Notebook: a minibinder against a ferredoxin subunit from Cesiribacter

The target is the digoxigenin ferredoxin subunit from Cesiribacter, possibly a single domain of it. Ferredoxins are small iron-sulfur proteins that carry electrons.

Target sequence: MLPTKKIRIFASLEEAAKAVPAGTLRKLRIGETLLCLAHTPQGFMAMADTCPHQQASLSGGVLDVRLQVVCPFHHYRYSLHTGEEASRRTAPVQTYVVESSEEGVFVHLPQKK

The binder is a 68-residue minibinder, and the first template is the starting design.

Starting binder sequence: QRRYRRIVSRIRPVGDDGRFLLEYAIRYRDGGRELPRDTELYVDPSREAAERMERELDEALAALEAAA

The predicted pose of the binder on its target:
């Protein structure tokens, strides 16, 4: 993987939870990068927001108990851990590292330069 | 009748590196029933960039309401 840059998206866990309630998804745009941000029991997780099947917005879907994002269009399921579609019918979705602490919530994005 | 209404628009700094978070949310009502919020988050490199994005979103919302 190429080097990454760390982008603060929330100044505290409290602010993060207010913006992204537990069990929900949000569309998050950082510059030109569009992400689906999930608040899971394991913490905040992120993947690319564009569904590989028909380009639906994954953040418009739902988070299931197996930590898969269910695409709203055809209900394809993508793992937040690996990005893989449950039946391997599509290319995997890019996942992103999200760090959470008392210092805030940070997303790691690939550096292009 | 479909109605789109802005219910959250906030711009605030995120840490001390000059980036700003715009939280933008709309409420969507159909037949008197309130539907889930459509909330989007944007992290922009400056307050001016965040304000420009807010204006663009307001314009898009106004266009949706005019078309309804």
């Amino acid at each position: 993987m190429l080097p990454t840059k760390k982008i603060r998206i929330f100044a505290s866990l409290e602010e993060a939870a207010k913006a992204v309630p537990a069990g929900t998804l949000r569309k998050l745009r950082i510059g030109e990068t569009l992400l689906c941000l999930a608040h899971t029991p394991q913490g905040f997780m992120a993947m690319a927001d564009t569904c590989p099947h028909q380009q639906a917005s994954l953040s418009g879907g739902v988070l299931d108990v197996r930590l898969q994002v269910v695409c709203p269009f055809h209900h394809y399921r993508y793992s937040l851990h690996t990005g893989e579609e449950a039946s391997r019918r599509t290319a995997p979705v890019q996942t992103y590292v999200v760090e959470s602490s008392e210092e805030g919530v940070f997303v790691h994005l690939p550096q292009k330069k | 009748q479909r109605r789109y209404r802005r219910i959250v628009s906030r711009i605030r700094p995120v840490g001390d590196d000059g980036r700003f978070l715009l939280e933008y949310a709309i409420r969507y009502r159909d037949g008197g029933r309130e539907l889930p919020r459509d909330t989007e988050l944007y992290v922009d490199p400056s307050r001016e960039a965040a304000e420009r994005m807010e204006r663009e979103l307001d314009e898009a919302l106004a266009a949706l309401e005019a078309a309804a």

Every structure here is computed, and so is every change in binding: each is a prediction model's judgment of the interface, not a measurement.

The site on the target is built mostly from strands. One edge runs through Arg26, Lys27, Leu28, Arg29 and Ile30, so basic side chains sit among greasy ones. Beside it lie Ile7, Arg8, Ile9 and Phe10, with Ala11, Glu15, Ala19 and Val20 nearby. In the starting model, the binder's third strand, residues 39 to 43, lines up along the target's 26 to 30 edge. Binder Leu41 and Val43 form backbone hydrogen bonds there, and their side chains rest on Arg26 and Leu28 and on Ile9 and Ile30, respectively. Binder Glu40 pairs with target Lys27, and binder Arg12 with target Glu15. Binder Val14 covers Arg8, Ile9 and Phe10, while Arg19 and Leu21 lie against Ile7 and Phe10, respectively.

1. The first candidate carries three mutations: glutamate 23 to alanine, threonine 39 to serine and glutamate 40 to serine. In the template, Glu23 grazes target Ala19, Thr39 lies against Arg26, and Glu40 both covers Lys27 and forms a salt bridge with it. The candidate is predicted to destabilize the complex, and the template stays. The new side chains are not placed reliably, so their contacts are unknown. Losing two negative charges beside a basic strand probably contributes, though the mutations cannot be separated.

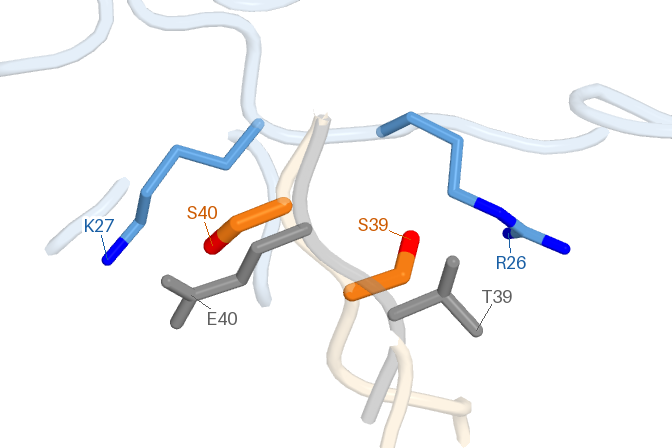
Close-up of threonine 39 to serine and glutamate 40 to serine beside target Arg26 and Lys27, with the old side chains in gray, the new ones in orange and the target's residues in blue. These views use one predicted model apiece and draw its polar contacts as dashes; a bond that most other predictions lack is treated as absent in the text.

2. Here valine 14 becomes alanine and glutamate 40 becomes leucine. Val14 sits in a loop and covers target Arg8, Ile9 and Phe10; Glu40 makes its salt bridge with Lys27. This pair, too, is predicted to destabilize the complex, so the template is kept. The model is unsure of the new arrangement. A plausible reading is that alanine fills less space against the greasy patch while leucine cannot answer the lysine's charge, but either change might dominate.

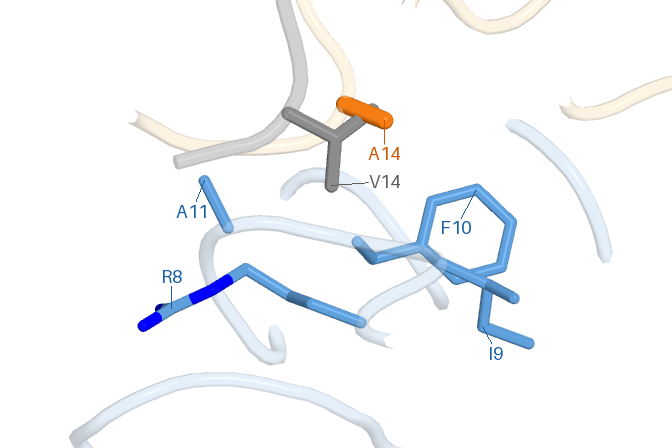
Close-up of valine 14 to alanine near target Arg8, Ile9, Phe10 and Ala11.

3. A single mutation follows, glutamate 23 to aspartate. Glu23, on the binder's second strand, has only a marginal contact with target Ala19. The shorter acid is predicted to destabilize the complex, and the template does not change. No dependable position for Asp23 emerges. It keeps the charge but has less reach, which may cost the touch on Ala19; so slight a contact is a thin explanation.

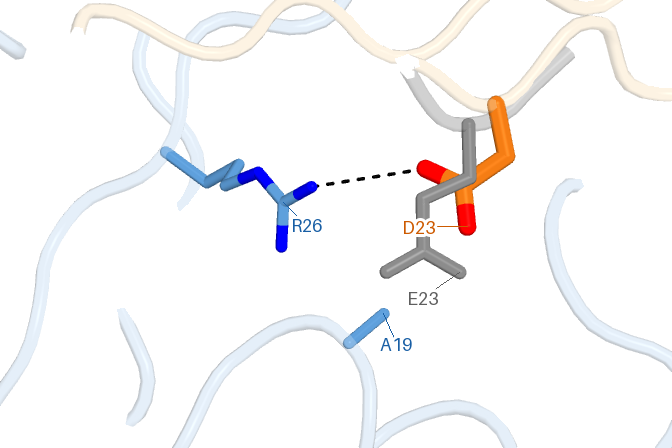
Close-up of glutamate 23 to aspartate near target Ala19 and Arg26.

4. Glutamate 23 to phenylalanine, leucine 41 to tyrosine and tyrosine 42 to phenylalanine are tried together. Glu23 grazes Ala19, Leu41 packs against Arg26 and Leu28 while its backbone bonds to Lys27 and Arg29, and Tyr42 packs against Arg29. Relative to the template, which is retained, the trio is predicted to destabilize the complex. Its modelled contacts are too uncertain to describe. One possible cost is the bulkier, more polar tyrosine where leucine had met Leu28, but with three mutations made at once, the blame cannot be assigned.

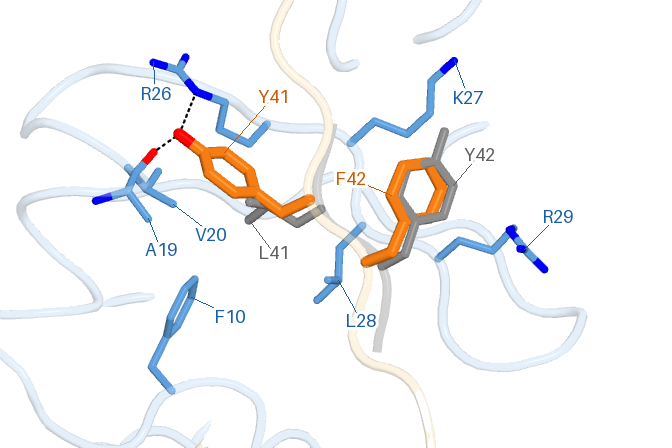
Close-up of leucine 41 to tyrosine and tyrosine 42 to phenylalanine, with target Phe10, Ala19, Val20, Arg26, Lys27, Leu28 and Arg29.

5. This candidate combines leucine 41 to aspartate with methionine 53 to tyrosine. Leu41 is the strand residue lying on Arg26 and Leu28; Met53, on the binder's helix, only brushes target Arg29. The outcome is again a predicted destabilization of the complex, and the template carries on unaltered. Neither new residue is confidently placed. A charged aspartate is a poor match for Leu28, which may outweigh any attraction to Arg26, though the tyrosine could also matter.

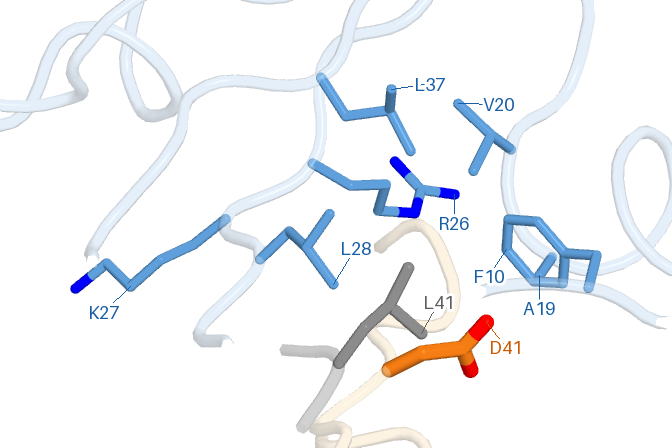
Close-up of leucine 41 to aspartate, with the variant laid onto the earlier design's pose, near target Phe10, Ala19, Val20, Arg26, Lys27, Leu28 and Leu37.

6. Methionine 53 is mutated alone, to glutamine. The methionine has little more than a passing contact with target Arg29. The candidate is predicted to stabilize the complex, and it becomes the template. Gln53 makes no lasting contact with the target, so the interface does not account for the gain. Perhaps a polar side chain simply suits this sparsely contacted spot better than a greasy one.

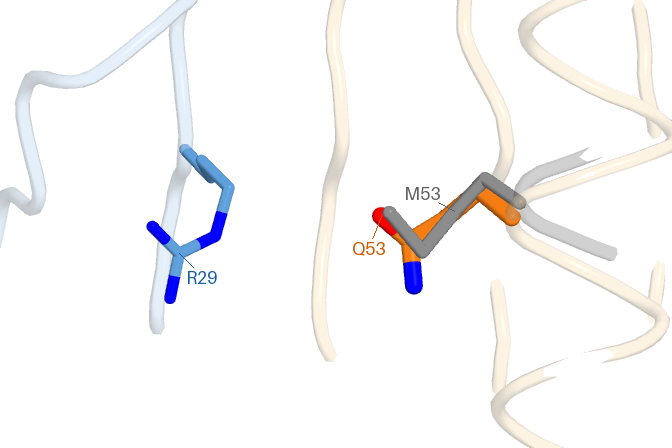
Close-up of methionine 53 to glutamine near target Arg29.

7. Two mutations are made on the new template: glutamate 40 to glutamine and glutamine 53 to arginine. Glu40 covers Lys27 and holds it in a salt bridge; Gln53 has no steady partner. Together they are predicted to stabilize the complex, and both are carried forward. Yet Gln40 now only skims Lys27, and Arg53 comes near target Arg29, a like charge. These contacts do not explain the improvement, nor do they show which mutation brings it.

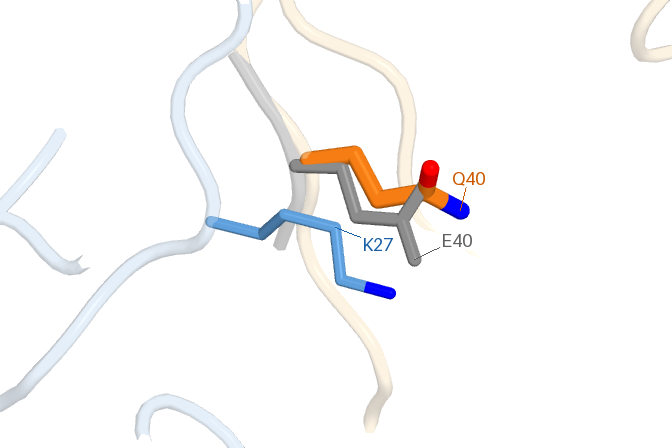
Close-up of glutamate 40 to glutamine near target Lys27.

8. Leucine 41 is cut back to alanine. In the current template Leu41 packs on Phe10, Arg26 and Leu28, with backbone hydrogen bonds to Lys27 and Arg29. The loss is large: the candidate is predicted to strongly destabilize the complex, and the template holds. The model no longer settles on a clear placement here. Since this is the only change, the result points to the leucine itself, probably because alanine is too small to cover its greasy neighbors.

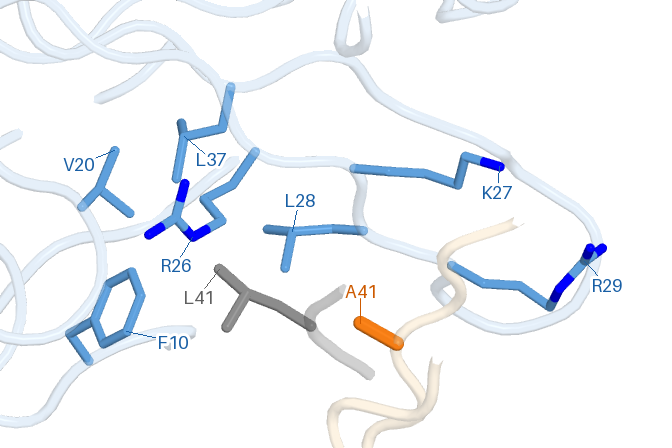
Close-up of leucine 41 to alanine near target Phe10, Val20, Arg26, Lys27, Leu28, Arg29 and Leu37.

9. Arginine 12 to lysine, leucine 41 to methionine and valine 43 to phenylalanine form the next candidate. Arg12 makes a salt bridge with target Glu15, Leu41 occupies the greasy spot just described, and Val43 packs on Ile9 and Ile30 while its backbone bonds to Arg29. The three are predicted to destabilize the complex by a wide margin, leaving the template in place. Their new contacts cannot be read with confidence. Lysine keeps the positive charge, so the altered shapes at 41 and 43 are the likelier trouble, without proof of which.

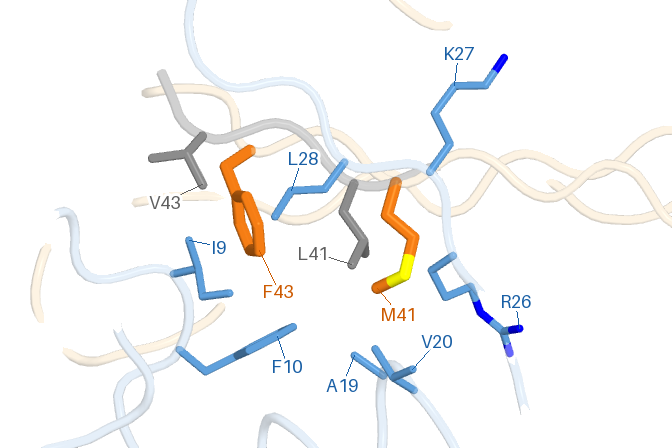
Close-up of leucine 41 to methionine and valine 43 to phenylalanine near target Ile9, Phe10, Ala19, Val20, Arg26, Lys27 and Leu28.

10. Tyrosine 42 becomes phenylalanine and aspartate 44 becomes glutamate. Tyr42 lies against target Arg29; Asp44, farther along the same strand, has no steady contact. The pair is predicted to stabilize the complex, and the template now includes both. Phe42 still packs on Arg29, and Glu44 remains free of the target. It seems the ring is what matters to Arg29 and the hydroxyl is dispensable, but the contacts do not reveal the source of the gain.

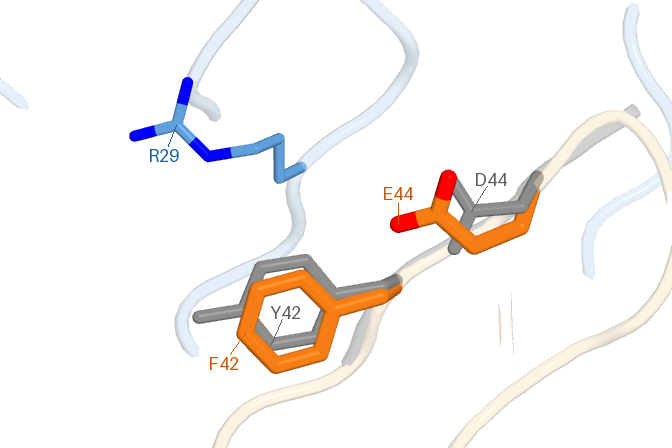
Close-up of tyrosine 42 to phenylalanine and aspartate 44 to glutamate near target Arg29.

11. The mutations are arginine 19 to glycine, leucine 41 to tyrosine and arginine 53 to methionine. Arg19 packs on Ile7 despite the nearby like charge of target Lys5, Leu41 covers Arg26 and Leu28, and Arg53 sits close to Arg29. The combination is predicted to destabilize the complex severely, and the template is unchanged. Tyr41 keeps the backbone bonds and its side chain gains a hydrogen bond to the backbone of Ala19, but it no longer packs on Leu28. Gly19 has no steady contact, Met53 barely meets Arg29, and Glu23 loses Ala19. Lost greasy packing probably outweighs the new bond.

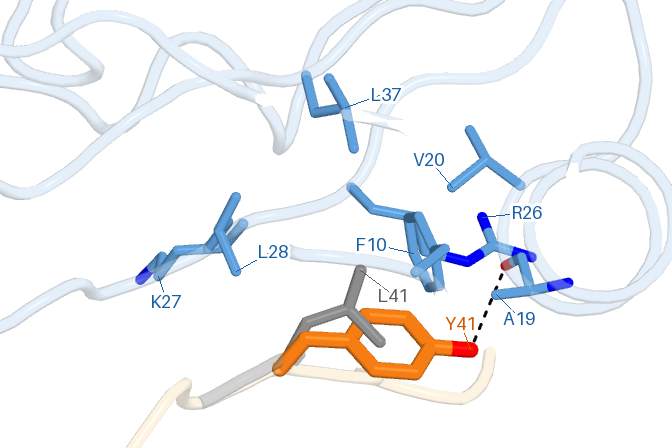
Close-up of leucine 41 to tyrosine near target Phe10, Ala19, Val20, Arg26, Lys27, Leu28 and Leu37.

12. Arginine 10 to proline, valine 14 to alanine and arginine 33 to glutamate are introduced together. In this template Arg10 forms a salt bridge with target Glu15, Val14 packs on Arg8 and Ile9 and its backbone bonds to Arg8, and Arg33 has no steady contact with the target. The candidate is predicted to destabilize the complex greatly; the template remains. Pro10 has no steady contact, Ala14 only grazes Arg8 and Ile9 and loses the backbone bond, and Glu33 stays unengaged. The missing charge pair and the smaller side chain at 14 are both reasonable suspects.

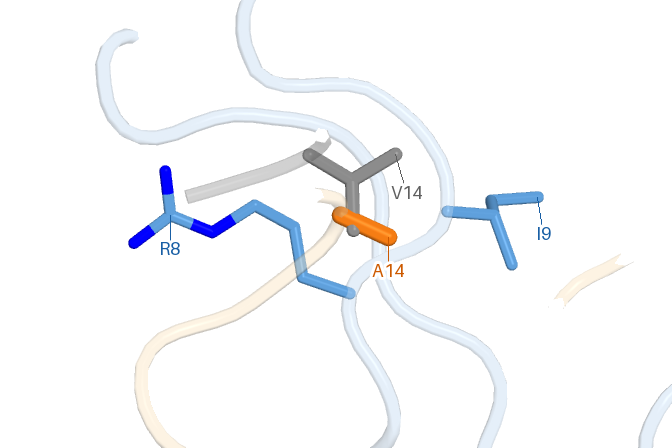
Close-up of valine 14 to alanine near target Arg8 and Ile9.

13. Threonine 39 and valine 43 both become glutamine. Thr39 packs on Arg26; Val43 covers Ile9 and Ile30 and bonds through its backbone to Arg29. A large predicted destabilization of the complex results, and the template is retained. This happens even though Gln39 adds a hydrogen bond to Arg26, Gln43 adds one to the backbone of Arg8, and Leu41 reaches Phe10. Gln43 no longer packs on Ile9, and Arg19 loses Ile7. A polar amide beside two isoleucines is the likely burden, though Gln39 is not cleared.

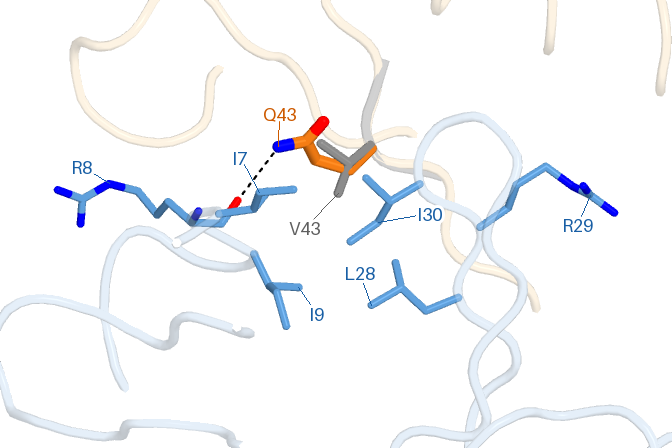
Close-up of valine 43 to glutamine near target Ile7, Arg8, Ile9, Leu28, Arg29 and Ile30.

14. Valine 43 becomes tryptophan and arginine 53 becomes tyrosine. The valine packs on Ile9 and Ile30, and the arginine lies near the like-charged Arg29. The candidate is predicted to destabilize the complex by a large amount, so the template persists. The model commits to no arrangement of the new rings. Tryptophan is far larger than valine and may not fit, but residue 53 changes at the same time.

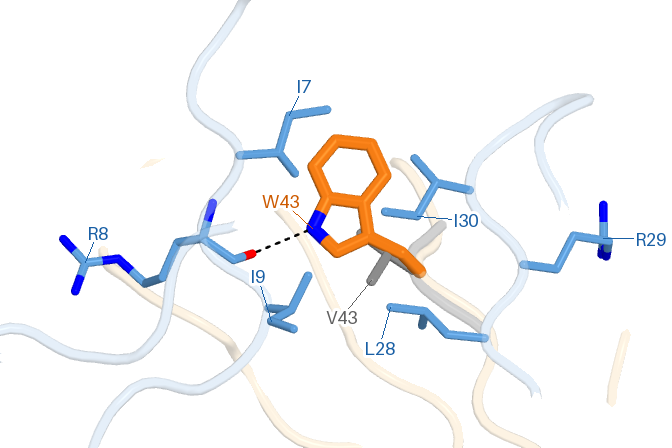
Close-up of valine 43 to tryptophan near target Ile7, Arg8, Ile9, Leu28, Arg29 and Ile30.

15. This candidate joins glutamate 23 to aspartate, arginine 37 to proline and glutamine 40 to glutamate. Glu23 packs on Ala19, Arg37 has no steady contact, and Gln40 packs on Lys27. The trio is predicted to stabilize the complex and becomes the template. Asp23 forms a salt bridge with Arg26, Glu40 packs on Lys27 and pairs with Arg29, and Thr39 gains a hydrogen bond to Arg26. Two acids answering two arginines offer a sensible reason, although Pro37, which has no steady contact, may also help. Aspartate 23 did poorly alone in the first template, so its value may depend on its surroundings.

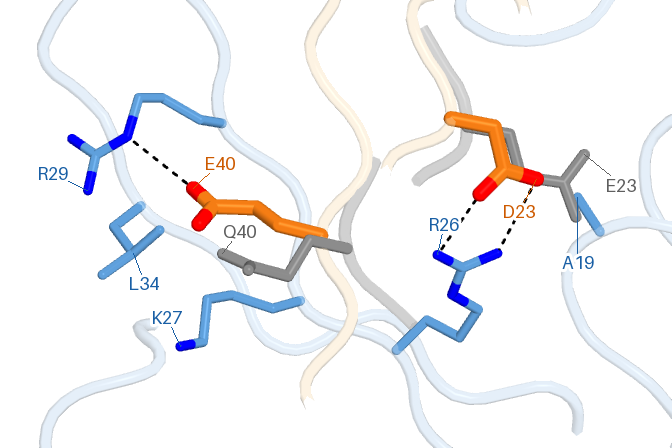
Close-up of glutamine 40 to glutamate and glutamate 23 to aspartate near target Ala19, Arg26, Lys27, Arg29 and Leu34.

16. Aspartate 23 is replaced by glycine, with nothing else altered. The aspartate holds target Arg26 in a salt bridge. Its removal is predicted to destabilize the complex heavily, and the template keeps the aspartate. Gly23 has no steady contact, and Thr39 loses its hydrogen bond to Arg26 as well. The lost charge pairing is the probable cause.

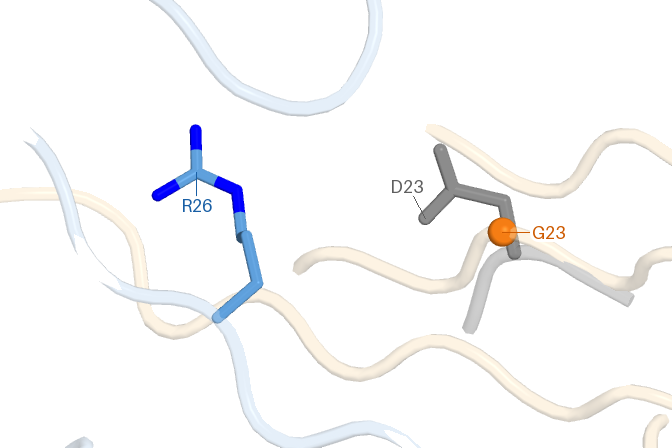
Close-up of aspartate 23 to glycine near target Arg26.

17. Glycine 32 to aspartate, leucine 35 to phenylalanine and aspartate 38 to glutamate are combined. Gly32 and Leu35 lie in loops without steady target contacts, and Asp38 makes slight contact with Lys27. The candidate is predicted to stabilize the complex, and all three mutations enter the template. None of the new residues holds a steady contact with the target, so the interface offers no explanation; an effect within the binder itself is possible but not shown.

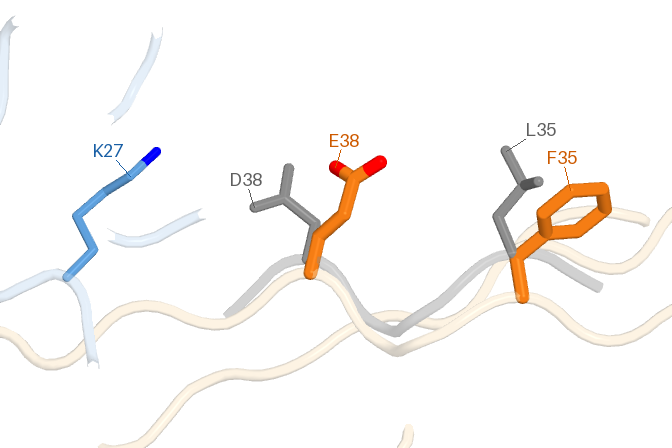
Close-up of aspartate 38 to glutamate and leucine 35 to phenylalanine, with target Lys27.

This last template is the best design overall, and its complex is predicted to be far more stable than that of the starting design.

Final binder sequence: QRRYRRIVSRIRPVGDDGRFLLDYAIRYRDGDREFPPETELFVEPSREAAERRERELDEALAALEAAA

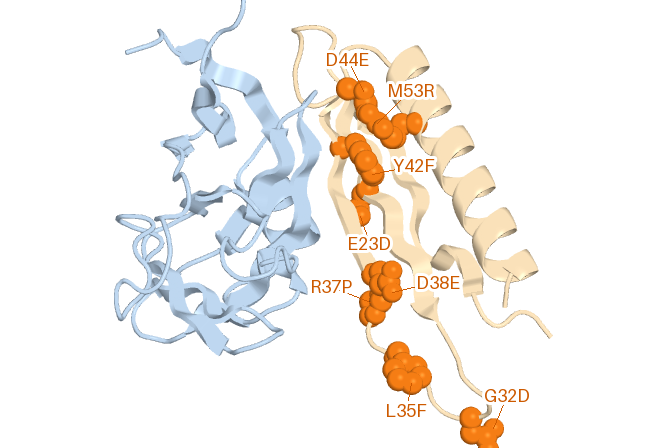
The whole final complex, with the target in pale blue, the binder in pale orange and the side chains that differ from the start shown as orange spheres.

What this target wants, as far as the predictions go, is a binder strand that pairs with its 26 to 30 edge and offers both greasy and acidic side chains to match. Position 41 favors leucine: alanine alone is very costly, and aspartate, tyrosine and methionine all appear in losing combinations. Position 43 favors compact, greasy valine; phenylalanine, tryptophan and glutamine each accompany large losses, never in isolation. Valine also looks preferable to alanine at 14, again from combined mutations.

The target's arginines and lysine call for negative charge. In the final setting aspartate at 23 is strongly preferred to glycine, and glutamate at 40 suits Lys27 and Arg29, though glutamine was once part of an improved pair. Threonine at 39 supports the contact with Arg26, and a flat aromatic ring at 42 suits Arg29. At 53, on the edge, polar glutamine is favored over methionine, and arginine is tolerated. The predictions advise against shrinking Leu41, crowding or polarizing position 43, and stripping the acid that faces Arg26.